# Nanobody substitutions against a DUF503 protein

The target was the DUF503 domain-containing protein from a Chloroflexota bacterium.

Target sequence: MFVACLRLTLAMPENESLKGKRAVVHRLRDRVRQRFPVAVAEIESLDDRRLATIGVACVSNNAAHGHAVLMSIRDFVEDLRLDAELRDVETESLQAF

Starting nanobody, numbered sequentially rather than by an antibody scheme: QVQLVESGGGLVQAGGTLKLSCAASGSTSSIDFLAWYRQAPGKQRELVASITYRDRPDYADSVKGRFTISKDNAENTLYLRMNSLKPEDTAVYYCKALVFTGGGSYEYWGQGTQVTVSS

All structures and binding effects here are computed predictions, best read as plausible estimates, and none was measured.

## Step 1: F33W and R56Q

After F33W and R56Q, predicted affinity was much lower than that of the starting design. In CDR1, W33 rested against target A68 just as F33 had. In CDR2, R56 had lain along target R74, despite their shared charge, and formed salt bridges with target D75 and E78. Neutral Q56 only grazed R74 and D75. The lost charge pairing was a plausible cause, though the bulkier W33 may have contributed.

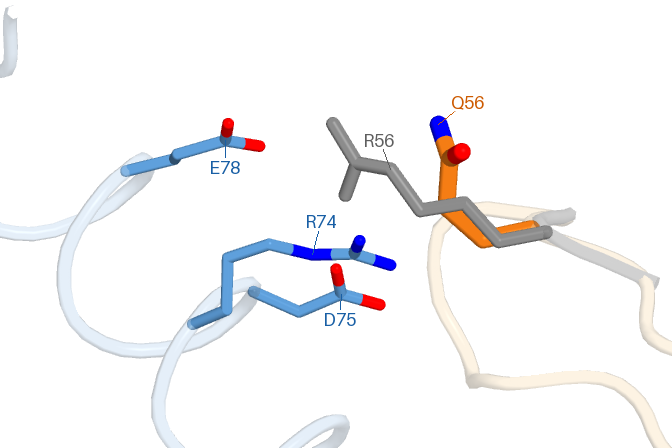
R56Q near target R74, D75 and E78, with the old side chain gray, the new one orange and target residues blue. Here and below, any dashes link polar atoms that lie close in one sampled model; the description keeps to bonds found in a majority of the models.

## Step 2: T52S and Y53R

Introducing T52S and Y53R into the starting design gave tighter predicted binding. S52 kept the hydrogen bond to target D75 but gave up threonine's contact with target M71. R53 preserved the backbone hydrogen bond to D75 while bringing a positive charge near target R35. These contacts did not explain the gain, although extra positive charge in CDR2 might suit the acidic patch around D75. This variant became the current lead.

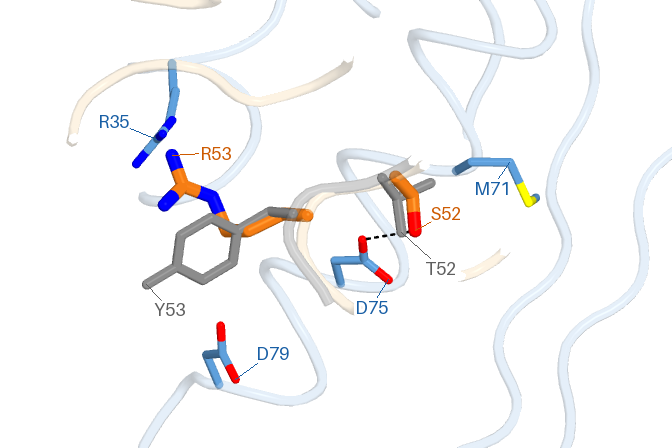
T52S and Y53R beside target R35, M71, D75 and D79.

## Step 3: G103Y and G104D

The G103Y/G104D form was predicted to perform far worse than the current lead. In CDR3, G103 had made backbone-to-backbone hydrogen bonds with target Q34 and R35, whereas Y103 merely brushed target P37. D104 lost glycine's faint contacts with R35 and P37. Binder T101 also lost its bond to R35, and S105 its bond to target H65, although G102 gained a backbone bond to R35. Glycine permits backbone angles that other residues resist, so the loop had probably been reshaped.

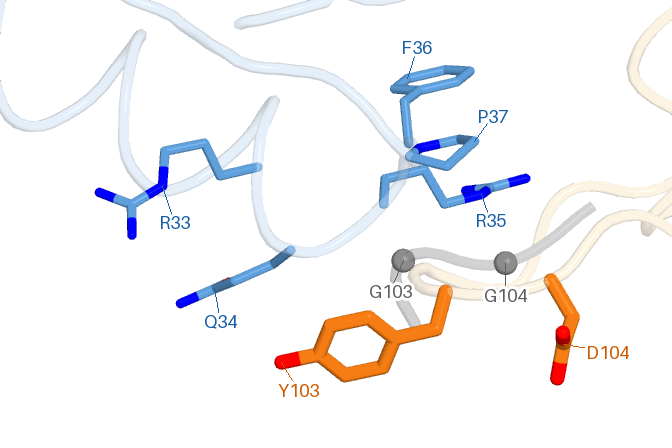
G103Y and G104D beside target residues R33 through P37.

## Step 4: P57T and T101S

After P57T and T101S, predicted affinity was higher than the current lead's. Neither proline nor threonine at CDR2 position 57 touched the target consistently. In CDR3, S101 kept threonine's backbone bond with target R35, while binder S105 lost its hydrogen bond to target H65. Removing a rigid proline or a branched side chain may have let a loop settle, but the contacts offered no explanation. Both substitutions were carried into the new lead.

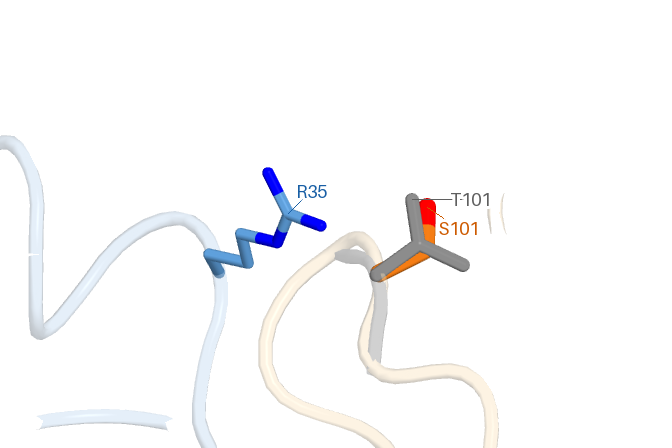
T101S beside target R35.

## Step 5: R56K and F100Y

With R56K and F100Y introduced, predicted binding was much looser than the current lead's, and the complex could not be modelled reliably. R56 had paired with target D75 and E78, and lysine keeps the charge but lacks arginine's broad hydrogen-bonding head. F100, in CDR3, had nestled against target F36, V69 and S72, a largely nonpolar site that a hydroxyl might disturb. Either change could have been responsible.

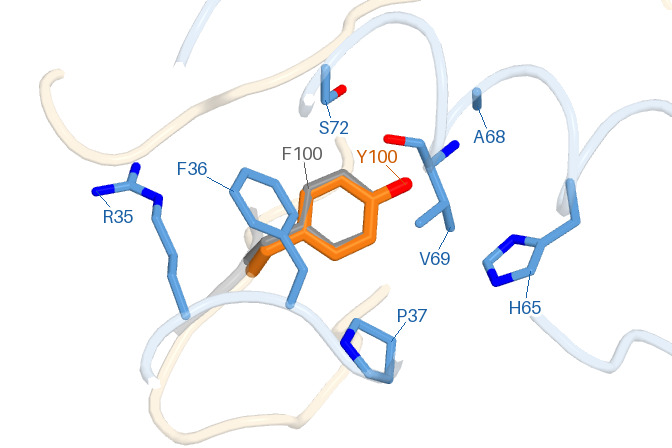
F100Y among target R35, F36, P37, H65, A68, V69 and S72.

## Step 6: S52I and L98Y

The S52I/L98Y form fell far below the current lead in predicted binding, with no dependable placement on the target. Isoleucine has no hydroxyl to continue the hydrogen bond from S52 to target D75. In CDR3, L98 had leaned against target H65, where tyrosine would need more room. Lost bonding and crowding were both possible, but neither could be confirmed.

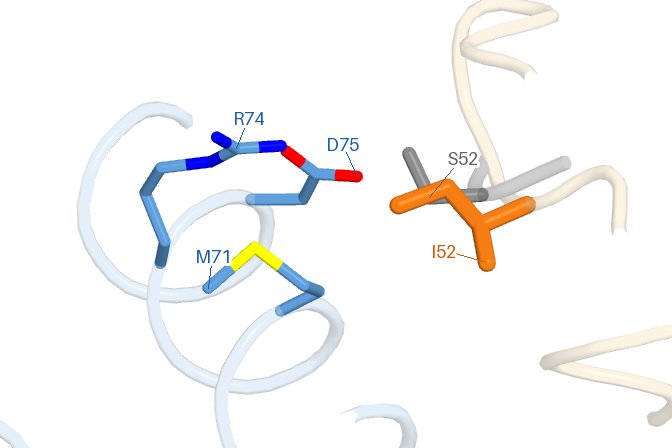
S52I near target M71, R74 and D75.

## Step 7: F33W and G103L

After F33W and G103L, predicted affinity was far lower than the current lead's. W33 again sat against target A68 without gaining a partner. L103 lost glycine's backbone bonds to target Q34 and R35 and made no lasting contact in exchange. This echoed step 3 and suggested a need for glycine, though tryptophan had now also appeared in two poorly rated variants.

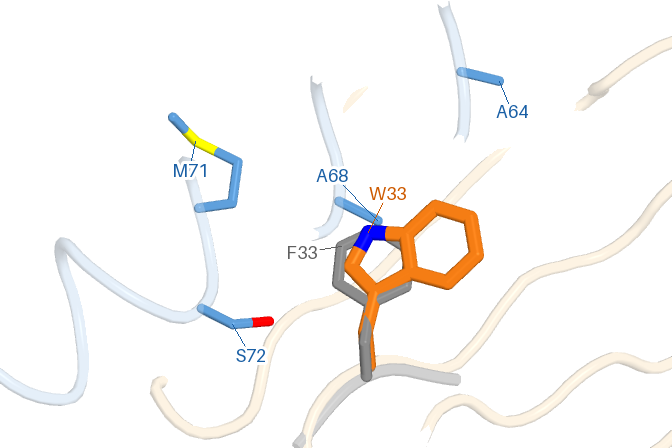
F33W near target A64, A68, M71 and S72.

## Step 8: F100Y and S105L

Introducing F100Y and S105L gave much looser predicted binding than the current lead. Y100 kept phenylalanine's contacts, reached target P37 and hydrogen-bonded to the backbone of target V69. L105 pressed against target H65, which serine had only skimmed, while binder L98 lost its contact there. The added contacts did not account for the decline. Perhaps L105 displaced a better-placed leucine, or burying the hydroxyl cost more than its bond returned.

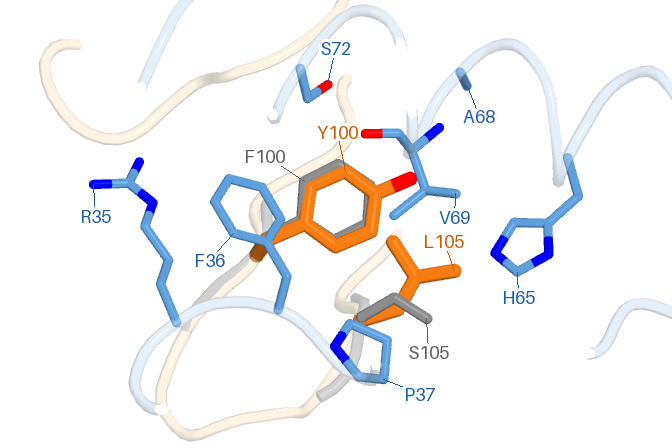
F100Y and S105L with target R35, F36, P37, H65, A68, V69 and S72.

## Step 9: G103S and S105H

The G103S/S105H form was predicted to perform far worse than the current lead. Even small S103 lost the backbone bonds to target Q34 and R35, retaining just a glancing contact with target P37. Binder S101 and G102 lost their backbone bonds too. H105 and F100 both came to rest against target H65, but this apparently could not replace the main-chain pairing.

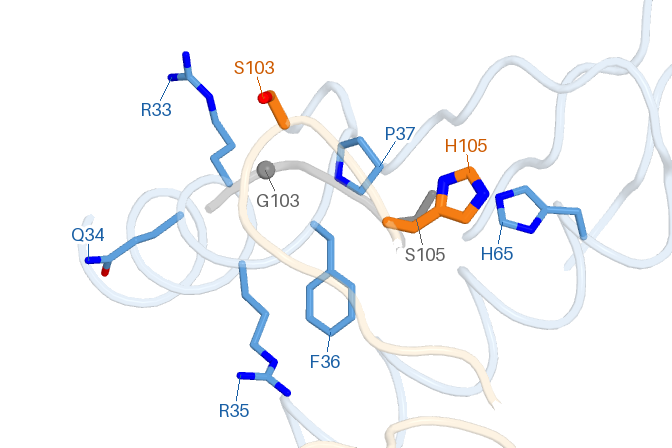
G103S and S105H near target R33 through P37 and H65.

## Step 10: R54Y and L98I

After R54Y and L98I, predicted affinity was far below the current lead's, and the binding arrangement was uncertain. R54, in CDR2, had lain against target D75 and E78, bonded to D75 through its backbone, and formed salt bridges with E78 and D79. Tyrosine cannot supply that charge, a likely liability. Isoleucine's different branching may also have fitted target H65 less well than L98 did.

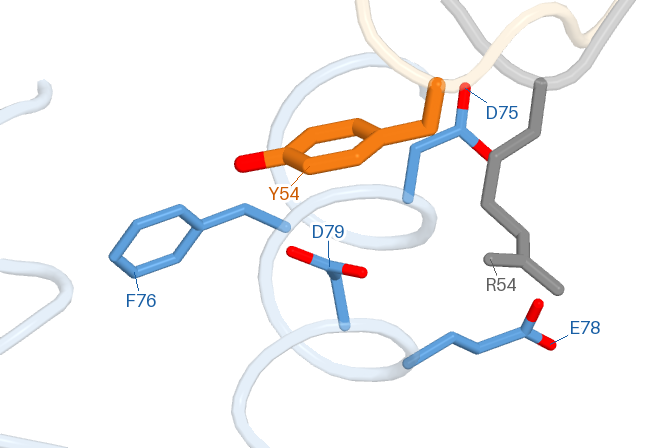
R54Y near target D75, F76, E78 and D79.

## Step 11: S52T and G104E

With S52T and G104E introduced, predicted binding held about level with the current lead. T52 regained the contact with target M71 and kept the hydrogen bond to target D75. E104 touched target R35 only lightly, forming no salt bridge. Position 52 thus seemed to accept either small hydroxyl residue, and position 104 appeared less dependent on glycine than 103. Neither substitution was kept.

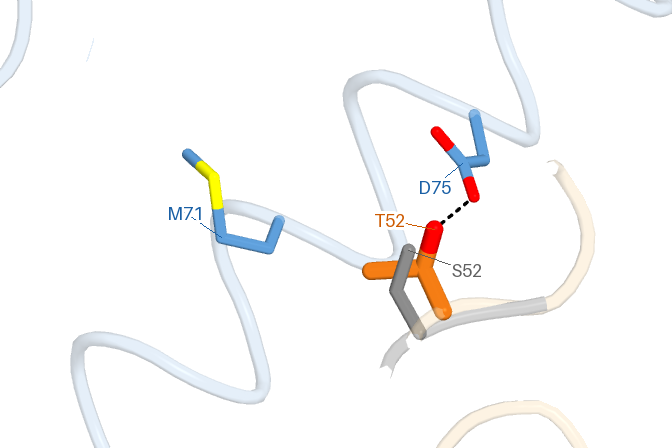
S52T beside target M71 and D75.

## Step 12: R56E and F100M

The R56E/F100M form was predicted to bind far worse than the current lead. E56 formed a salt bridge with target R74 but gave up those with D75 and E78, suggesting that the acids were the more valuable partners. M100 kept the backbone bond to target R35 and contacts with F36 and V69, but lost S72.

Elsewhere, binder F33 reached target M71, L98 reached A68, and S105 bonded to H65. However, binder G102 lost its bond to target Q34, and D58 lost the hydrogen bond it made to target H67 in the lead.

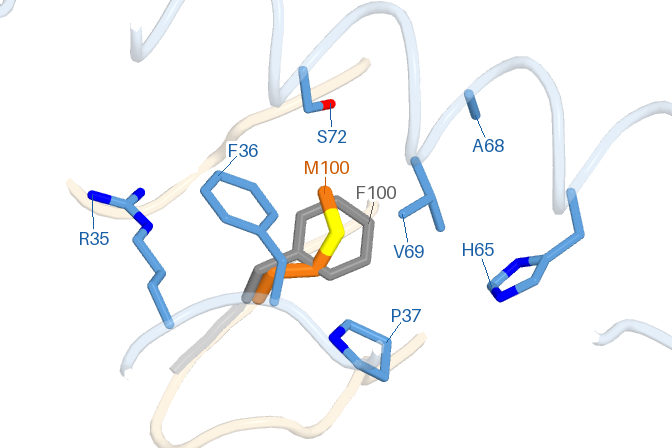
F100M among target R35, F36, P37, H65, A68, V69 and S72.

## Step 13: R54Y and R56I

After R54Y and R56I, predicted affinity dropped far below the current lead's, and no trustworthy complex emerged. The pair removed the arginines that had formed salt bridges with target D75, E78 and D79. Aromatic and aliphatic side chains offer those acids no countercharge, which probably left CDR2 poorly anchored.

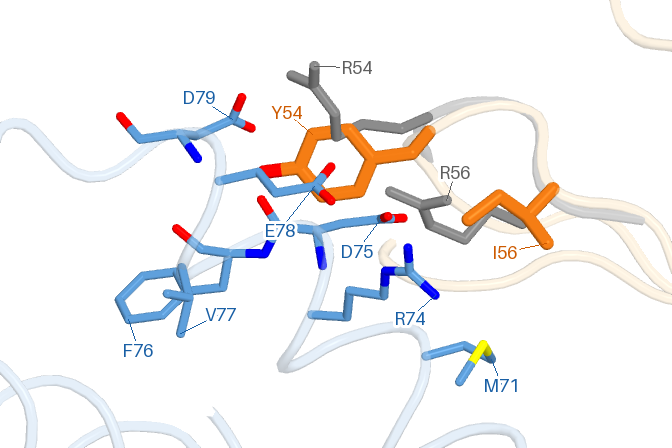
R54Y and R56I, overlaid on the earlier design's pose, near target M71 and R74 through D79.

## Step 14: D58Y and G102I

Introducing D58Y and G102I gave much looser predicted binding than the current lead, with the nanobody's position left in doubt. D58, in CDR2, had hydrogen-bonded to target H67, and G102 had paired with the backbone of target Q34. Branched isoleucine may have resisted the turn that glycine allowed, while tyrosine replaced a compact acidic group with a large ring.

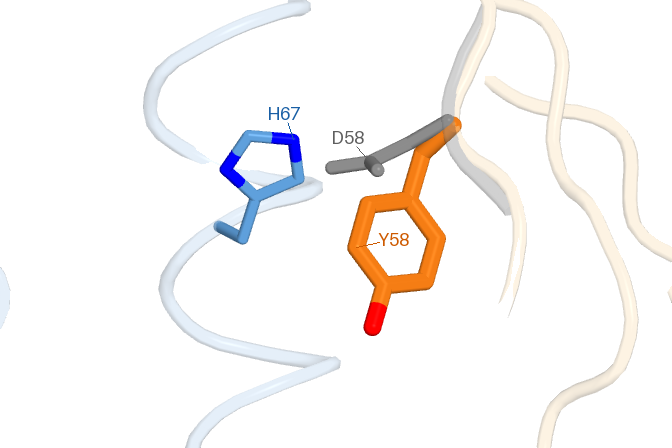
D58Y, overlaid on the earlier design's pose, beside target H67.

## Step 15: R53Y and D58Y

The R53Y/D58Y form was predicted to perform worse than the current lead. Y53 kept the backbone bond to target D75 and removed the positive charge near target R35. Y58 made only slight contact with target H67, losing aspartate's hydrogen bond. Either substitution could have mattered. The milder decline here hinted that G102I had added to the damage in step 14.

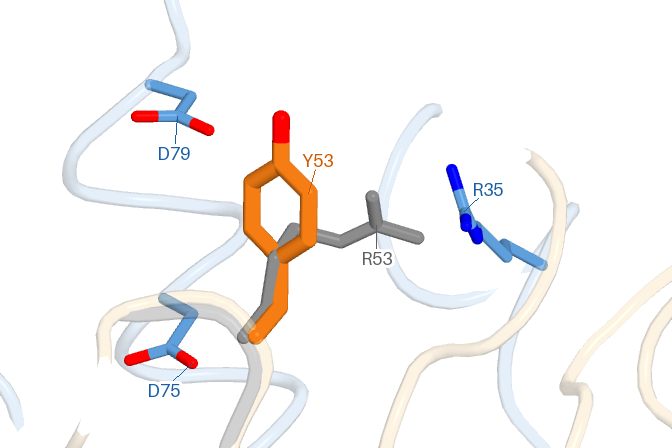
R53Y near target R35, D75 and D79.

## Step 16: R54Y and G103P

After R54Y and G103P, predicted affinity was much lower than the current lead's, and the model found no reliable way to seat the nanobody. Tyrosine removed the charge that had paired with target E78 and D79. Proline, with its restricted backbone and no amide hydrogen, was unlikely to reproduce glycine's bonding to target Q34 and R35. Both main anchoring loops had probably been compromised.

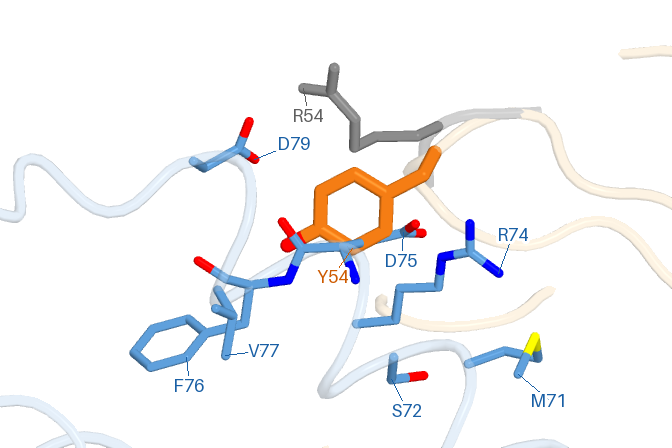
R54Y, overlaid on the earlier design's pose, near target M71, S72, R74, D75, F76, V77 and D79.

## The resulting design

The best design was the lead from step 4, carrying T52S, Y53R, P57T and T101S. It was predicted to bind far better than the starting nanobody, with a confidently modelled interface.

Final sequence: QVQLVESGGGLVQAGGTLKLSCAASGSTSSIDFLAWYRQAPGKQRELVASISRRDRTDYADSVKGRFTISKDNAENTLYLRMNSLKPEDTAVYYCKALVFSGGGSYEYWGQGTQVTVSS

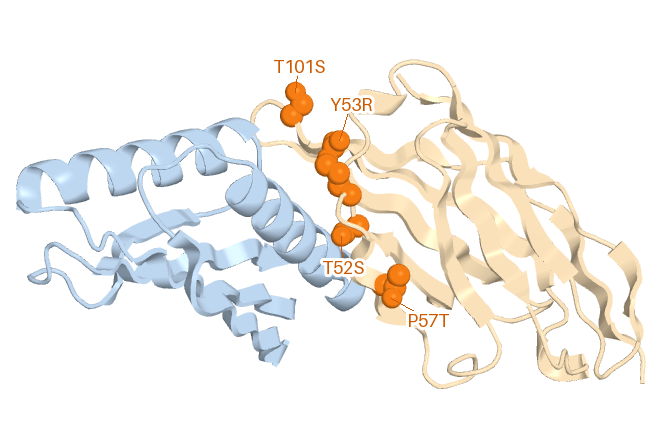
The whole final complex, with the target pale blue, the binder pale orange and side chains that differ from the start as orange spheres.

## What this target wants from a binder

Because substitutions came in pairs, individual preferences remained inferences. The predictions favored arginine at binder positions 54 and 56, facing the helical acids D75, E78 and D79 of the target. Around them, they favored serine or threonine at 52 to bond with D75, and aspartate at 58 for target H67. R53 belonged to the best design, though its bond to D75 came from the backbone.

In CDR3, the predictions favored main-chain pairing with target Q34 and R35, made by a small residue at 101 and glycines at 102 and 103. They also favored F100 against target F36, V69 and S72, and L98 against H65. In CDR1, F33 covered target A68, and the untested D32 kept its salt bridge with target R35.

The predictions argued against replacing R54 or R56, even with lysine at 56, and against any substitution tried at G102 or G103. Variants with larger side chains at 33, 58, 98, 100 or 105 also fared poorly. Extra contacts did not rescue them, so preserving the charge pairing and the CDR3 backbone fit appeared to matter more than covering additional surface.